Scientist: Which surface of the target, a bacterial gamma-glutamylcyclotransferase, does this 70-residue minibinder cover?

Target: MLYFAYGSNLNHFQMKKRCSGCKYIKKHYLKGYKLCFSHKTNQTIFGHANIVKDKSSKVNGALWNITKKDEKELDWYEGVDYDYYQKEYFKLNGKKVLFYIQNVYYLKKPNSTYLHTIIDGYKDCLLDINKLKKIISKYNINYKIKW

Starting binder: MPRHPSKEEVAEILRAYARQYERILAAEDFSEGDARALRESIQRLKDRAESDASPEELLRFMFEHYPDPN

Colleague: A tyrosine-rich pocket around target Y6, E78 and Y85 holds the binder's tail, while its helices cover target patches around I45, Y82 and N111. All structures and outcomes here are computed, not measured.

Scientist: Mutations always name binder residues. The first variant has S to D at position 41, in helix 2, and N to Q at position 70. S41 has no steady partner; N70 hydrogen-bonds to target Y6 and A49. Would this help or hurt?

Colleague: Help greatly, by prediction, making it the incumbent, the design we build on. D41 hydrogen-bonds to target I45's backbone; Q70 keeps target Y6 and reaches Y100's backbone. Either new bond could be responsible.

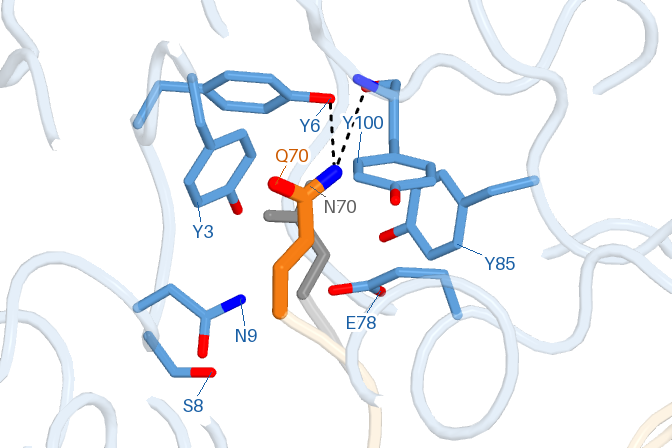
N to Q at position 70 near target Y6, E78 and Y100, with the old side chain gray, the new orange and target residues blue. Dashes in these pictures mark polar contacts in a single prediction; the text counts only contacts that most of the models share.

Scientist: P69, in the tail, rests against target H48, E78, Y84 and Y85. Does P to R at position 69 make a stronger binder?

Colleague: No, a far weaker one is predicted. Arginine lands beside target R18, and binder D68 loses its salt bridge there. Charge repulsion and bulk probably dislodge the tail.

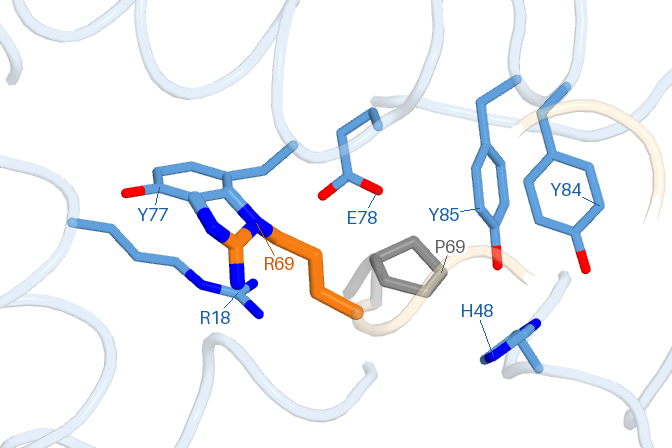
P to R at position 69, with target R18, H48 and Y77.

Scientist: L38, in helix 2, touches target I45. True or false: L to K at position 38 loosens binding.

Colleague: True, predicted binding is far weaker. The variant has no reliable placement, so contacts can't explain it; a charge may simply suit this greasy patch poorly.

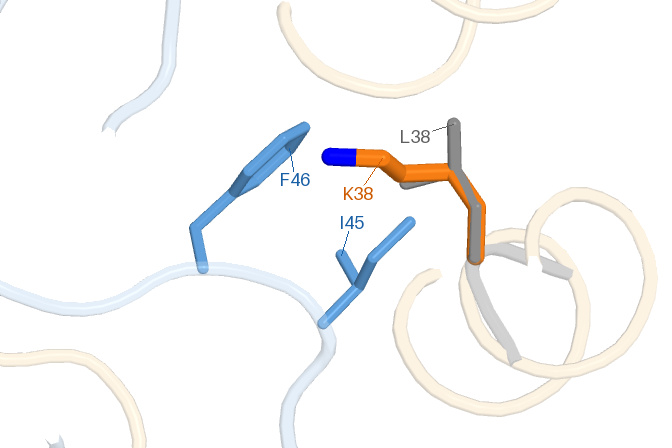
L to K at position 38, overlaid on the earlier pose beside target I45 and F46.

Scientist: L59, in helix 3, leans on target W76. Is it true that L to F at position 59 binds more poorly?

Colleague: Yes, as modelled. Phenylalanine only grazes target Y82; perhaps its rigid ring cannot fit where leucine does.

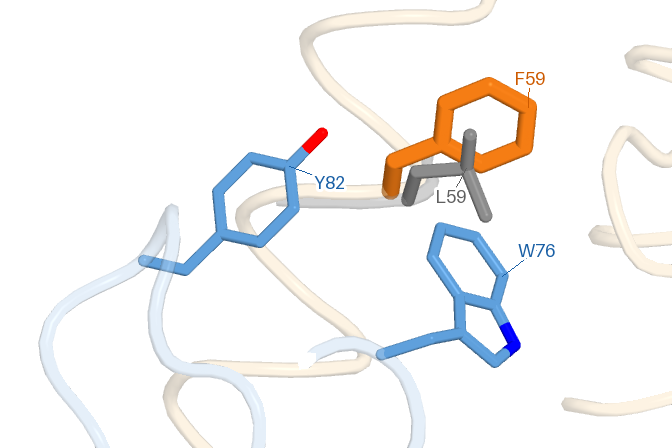
L to F at position 59, with target W76 and Y82.

Scientist: I24, in helix 1, brushes target F46 and N111. Would I to M at position 24 help or hurt?

Colleague: Help, the prediction says, and this becomes the incumbent. Methionine settles against target N111, and binder E28 gains a hydrogen bond to target S112. The longer, flexible chain likely closes a gap.

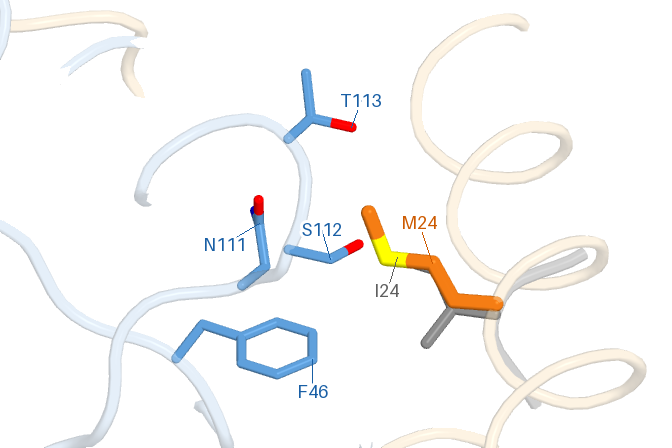
I to M at position 24, with target F46, N111 and S112.

Scientist: Take L to N at position 38 with Q to M at position 70. L38 covers target I45 and F46; Q70 bonds to target Y6 and Y100. Is this stronger?

Colleague: No, it is computed to be much weaker. N38 scarcely reaches target I45, and M70 stays in the pocket without those hydrogen bonds. Either polarity swap could be costly.

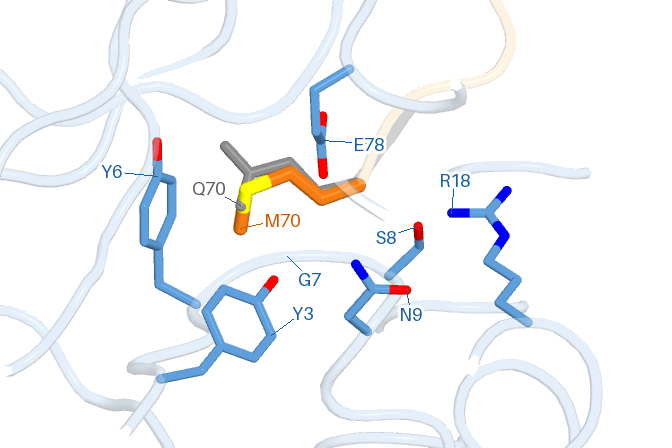
Q to M at position 70, with target Y6, S8 and E78.

Scientist: Now Q to S at position 20 and P to L at position 69. Q20 hydrogen-bonds to target T113; P69's backbone bonds to target S8 and R18. True or false: binding weakens.

Colleague: True, and sharply, in the prediction. Neither new residue holds a steady contact, and binder Q70 loses its bond to target Y6. Serine may be too short, leucine too bulky, or both.

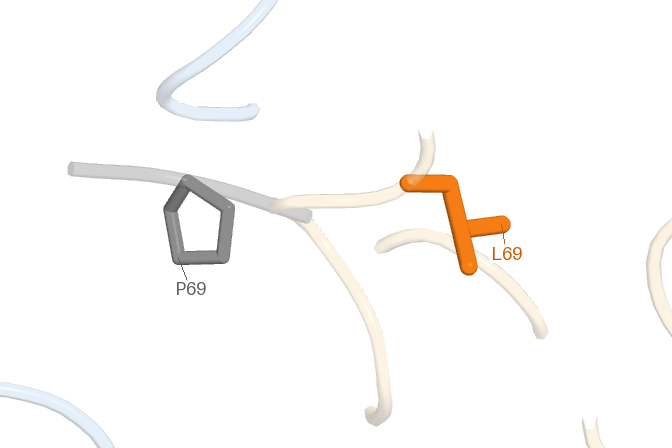
P to L at position 69, with the old binder overlaid on the new pose and no target residue near enough to draw.

Scientist: D41 touches target T44 and bonds to I45's backbone. Is D to H at position 41 a poorer binder?

Colleague: Yes, far poorer by prediction. Histidine only skims target Q43 and T44. A compact carboxylate probably accepts the backbone hydrogen bond more readily than the ring.

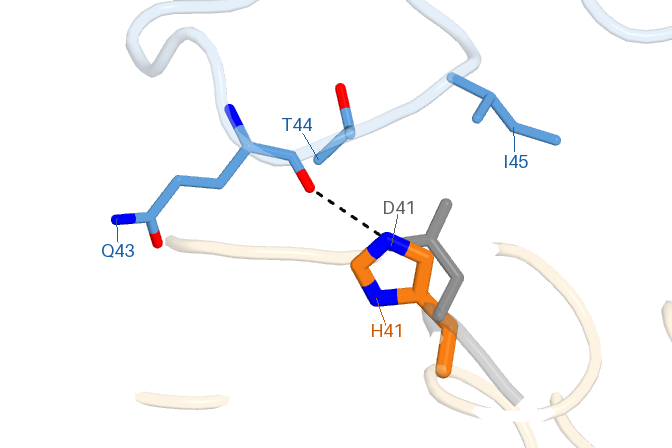
D to H at position 41, with target Q43, T44 and I45.

Scientist: Y21 meets target F46, and E56 hydrogen-bonds to target Y82. Would Y to M at position 21 with E to D at position 56 help or hurt?

Colleague: Hurt, as modelled. Neither replacement finds a steady partner. Lost aromatic packing or shorter reach could explain it.

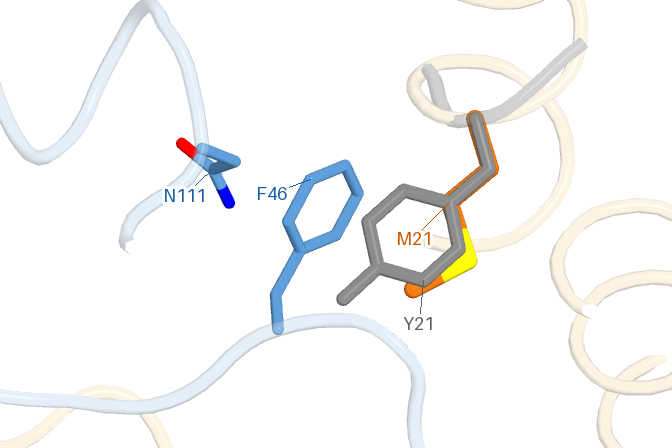
Y to M at position 21, with target F46 and N111.

Scientist: M24 lies against target N111. Is the variant with M to T at position 24 stronger?

Colleague: No, predicted binding falls steeply. Threonine makes no lasting contact, and binder E28 loses its bonds to target S112 and N142. Short, branched side chains seem unable to span the gap.

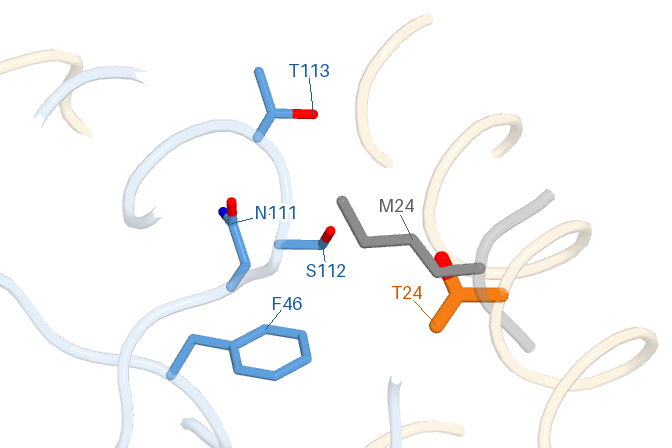
M to T at position 24, with target N111 and S112.

Scientist: Consider E to D at position 28 and F to L at position 30, both in a loop. E28 bonds to target S112 and N142; F30 covers target I45, F46 and N142. True or false: this binds less tightly.

Colleague: True, by a wide predicted margin. Both new residues retain only target N142, suggesting that smaller side chains cannot bridge this surface, though their effects aren't separated.

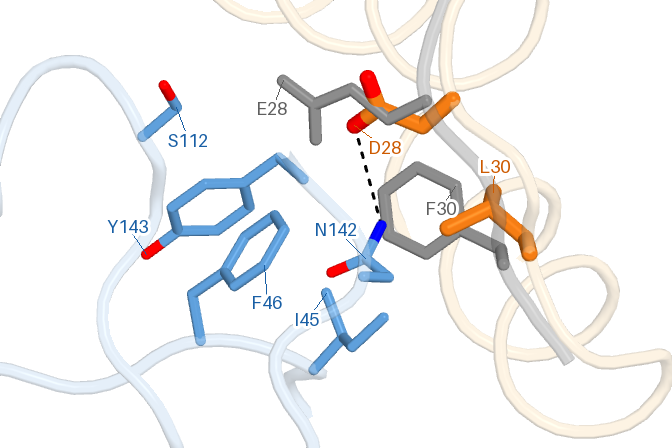
E to D at position 28 and F to L at position 30, with target F46, S112 and N142.

Scientist: D68 forms a salt bridge with target R18. In your opinion, does D to N at position 68 bind more poorly?

Colleague: No, predicted binding is comparable, and the incumbent stays. The bridge goes but the backbone bond to target R18 survives, so the charge appears dispensable.

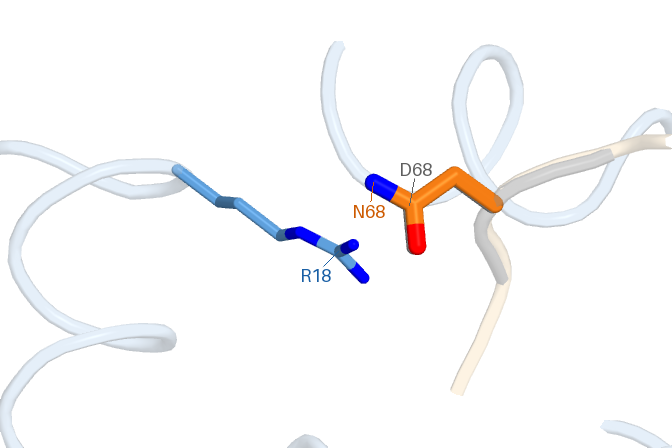
D to N at position 68, with target R18.

Scientist: P69 nestles against target H48, E78 and Y85. Would P to A at position 69 help or hurt?

Colleague: Neither, really, by prediction, so proline stays. Alanine keeps that packing and the backbone bond to target S8. Small size seems to matter more than the ring.

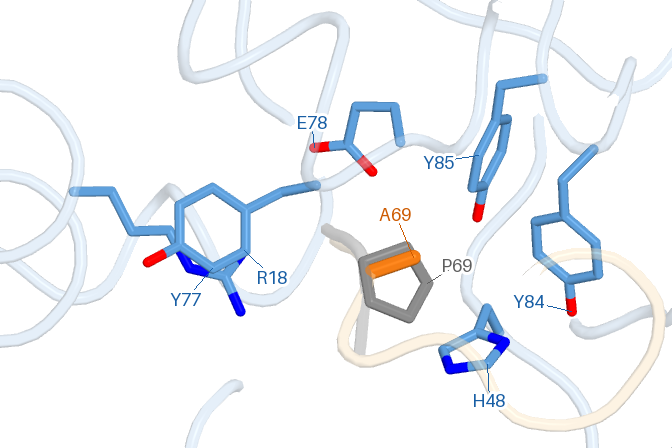
P to A at position 69, with target H48, E78 and Y85.

Scientist: R60 touches target Y82, and P67 target H48 and Y84. Is R to V at position 60 with P to L at position 67 stronger?

Colleague: No, it is expected to be far weaker. V60 still meets target Y82, but L67 hardly reaches target H48. Proline may shape the tail, though neither mutation is tested alone.

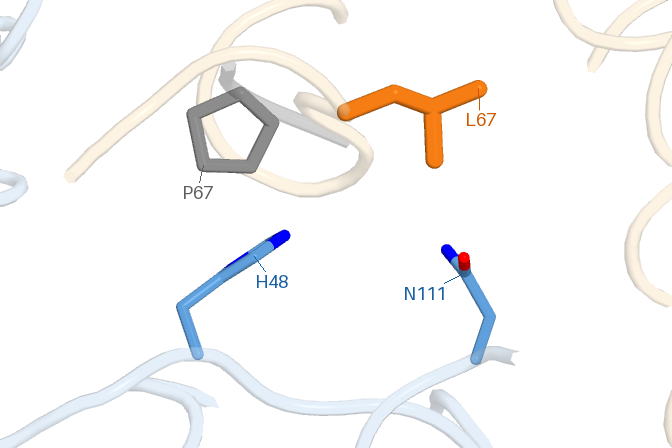
P to L at position 67, with the old binder overlaid on the new pose near target H48 and N111.

Scientist: Next, E to Q at position 28 and F to L at position 63. E28 bonds to target S112 and N142; F63 spans target W76, G79 and Y82. True or false: binding loosens.

Colleague: True, modelled binding is much looser. Q28 touches target N142 and Y143 without those bonds, and L63 keeps only target Y82. Losing either the charge or the broad ring might do it.

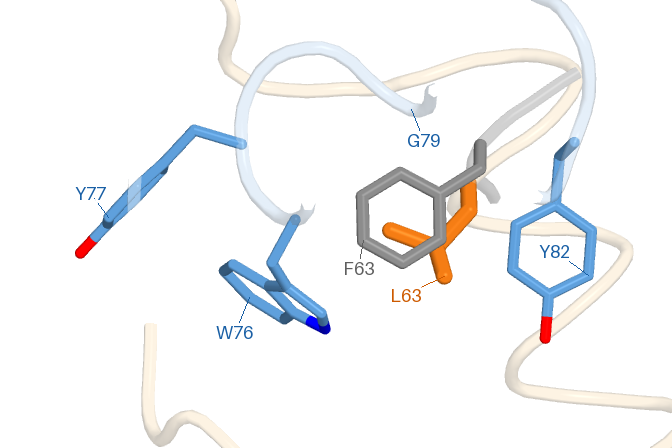
F to L at position 63, with target W76, G79 and Y82.

Scientist: M24 contacts target N111, while E64 skirts target H39, K40, T41, Y82 and Y84. Is it true that M to I at position 24 with E to R at position 64 binds more poorly?

Colleague: Yes, as computed. Both new residues make only glancing contacts. Isoleucine already fares worse than methionine here, so that reversal may suffice.

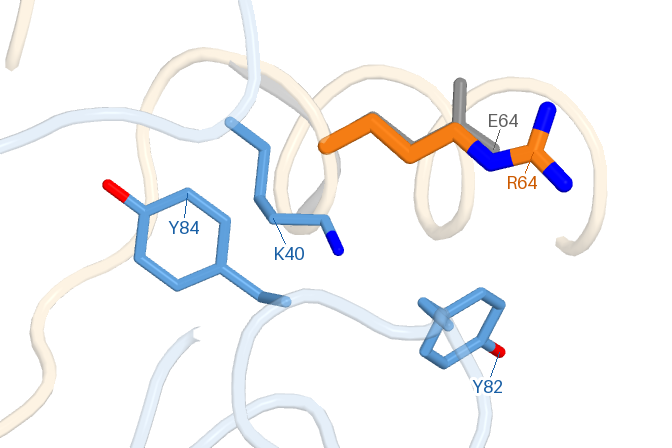
E to R at position 64, with target K40, Y82 and Y84.

Scientist: Would E to K at position 64 alone, replacing those same faint contacts, help or hurt?

Colleague: Neither, in the prediction, and the incumbent stays. Lysine rests on target T41; this peripheral position seems indifferent to charge.

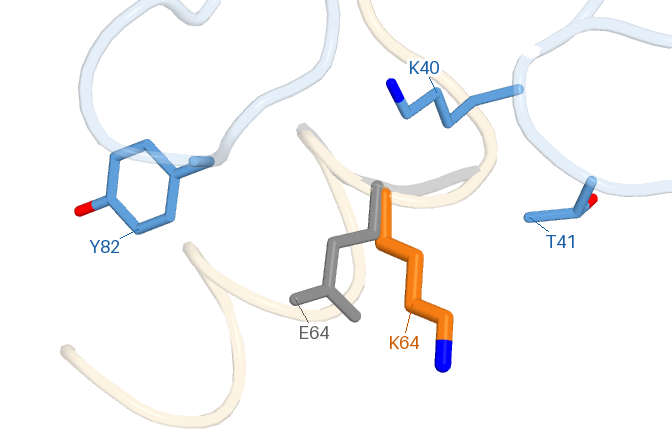
E to K at position 64, with target K40, T41 and Y82.

Scientist: M24 sits on target N111, and L59 on target W76. Is M to I at position 24 with L to T at position 59 stronger?

Colleague: No, it is predicted to be weaker. Both contacts fade, and binder E28 loses its bonds to target S112 and N142. Isoleucine could account for this, leaving threonine's share uncertain.

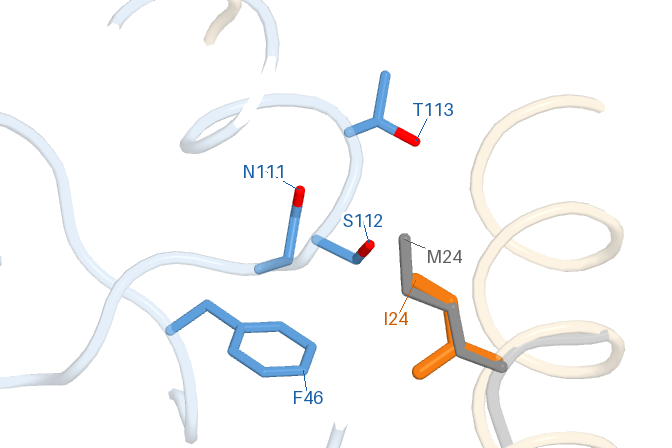
M to I at position 24, with target F46, N111 and S112.

Scientist: Which design is best overall?

Colleague: The one carrying S to D at position 41, N to Q at position 70 and I to M at position 24. Its interface is confidently modelled, and its predicted binding is far better than the start's.

Final binder: MPRHPSKEEVAEILRAYARQYERMLAAEDFSEGDARALREDIQRLKDRAESDASPEELLRFMFEHYPDPQ

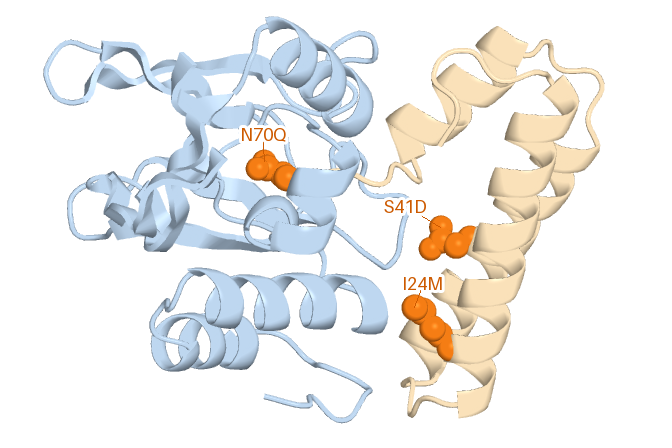
The final complex, with the target pale blue, the binder pale orange and the mutated side chains as orange spheres.

Scientist: What does this target want from a binder?

Colleague: The predictions favor a tail with small proline or alanine at 69 and a hydrogen-bonding glutamine at 70. Around target I45 and F46, they favor hydrophobic leucine at 38 and aspartate at 41 to bond with the backbone. Flexible methionine at 24 suits target N111, and leucine at 59 suits target W76. Paired mutations suggest, less firmly, keeping glutamine at 20, glutamates at 28 and 56, aromatics at 21, 30 and 63, and proline at 67.

Charge at 64 and 68 appears negotiable. The predictions disfavor bulk at 69, especially a positive charge beside target R18, along with lysine at 38, histidine at 41, phenylalanine at 59 and short, branched side chains at 24.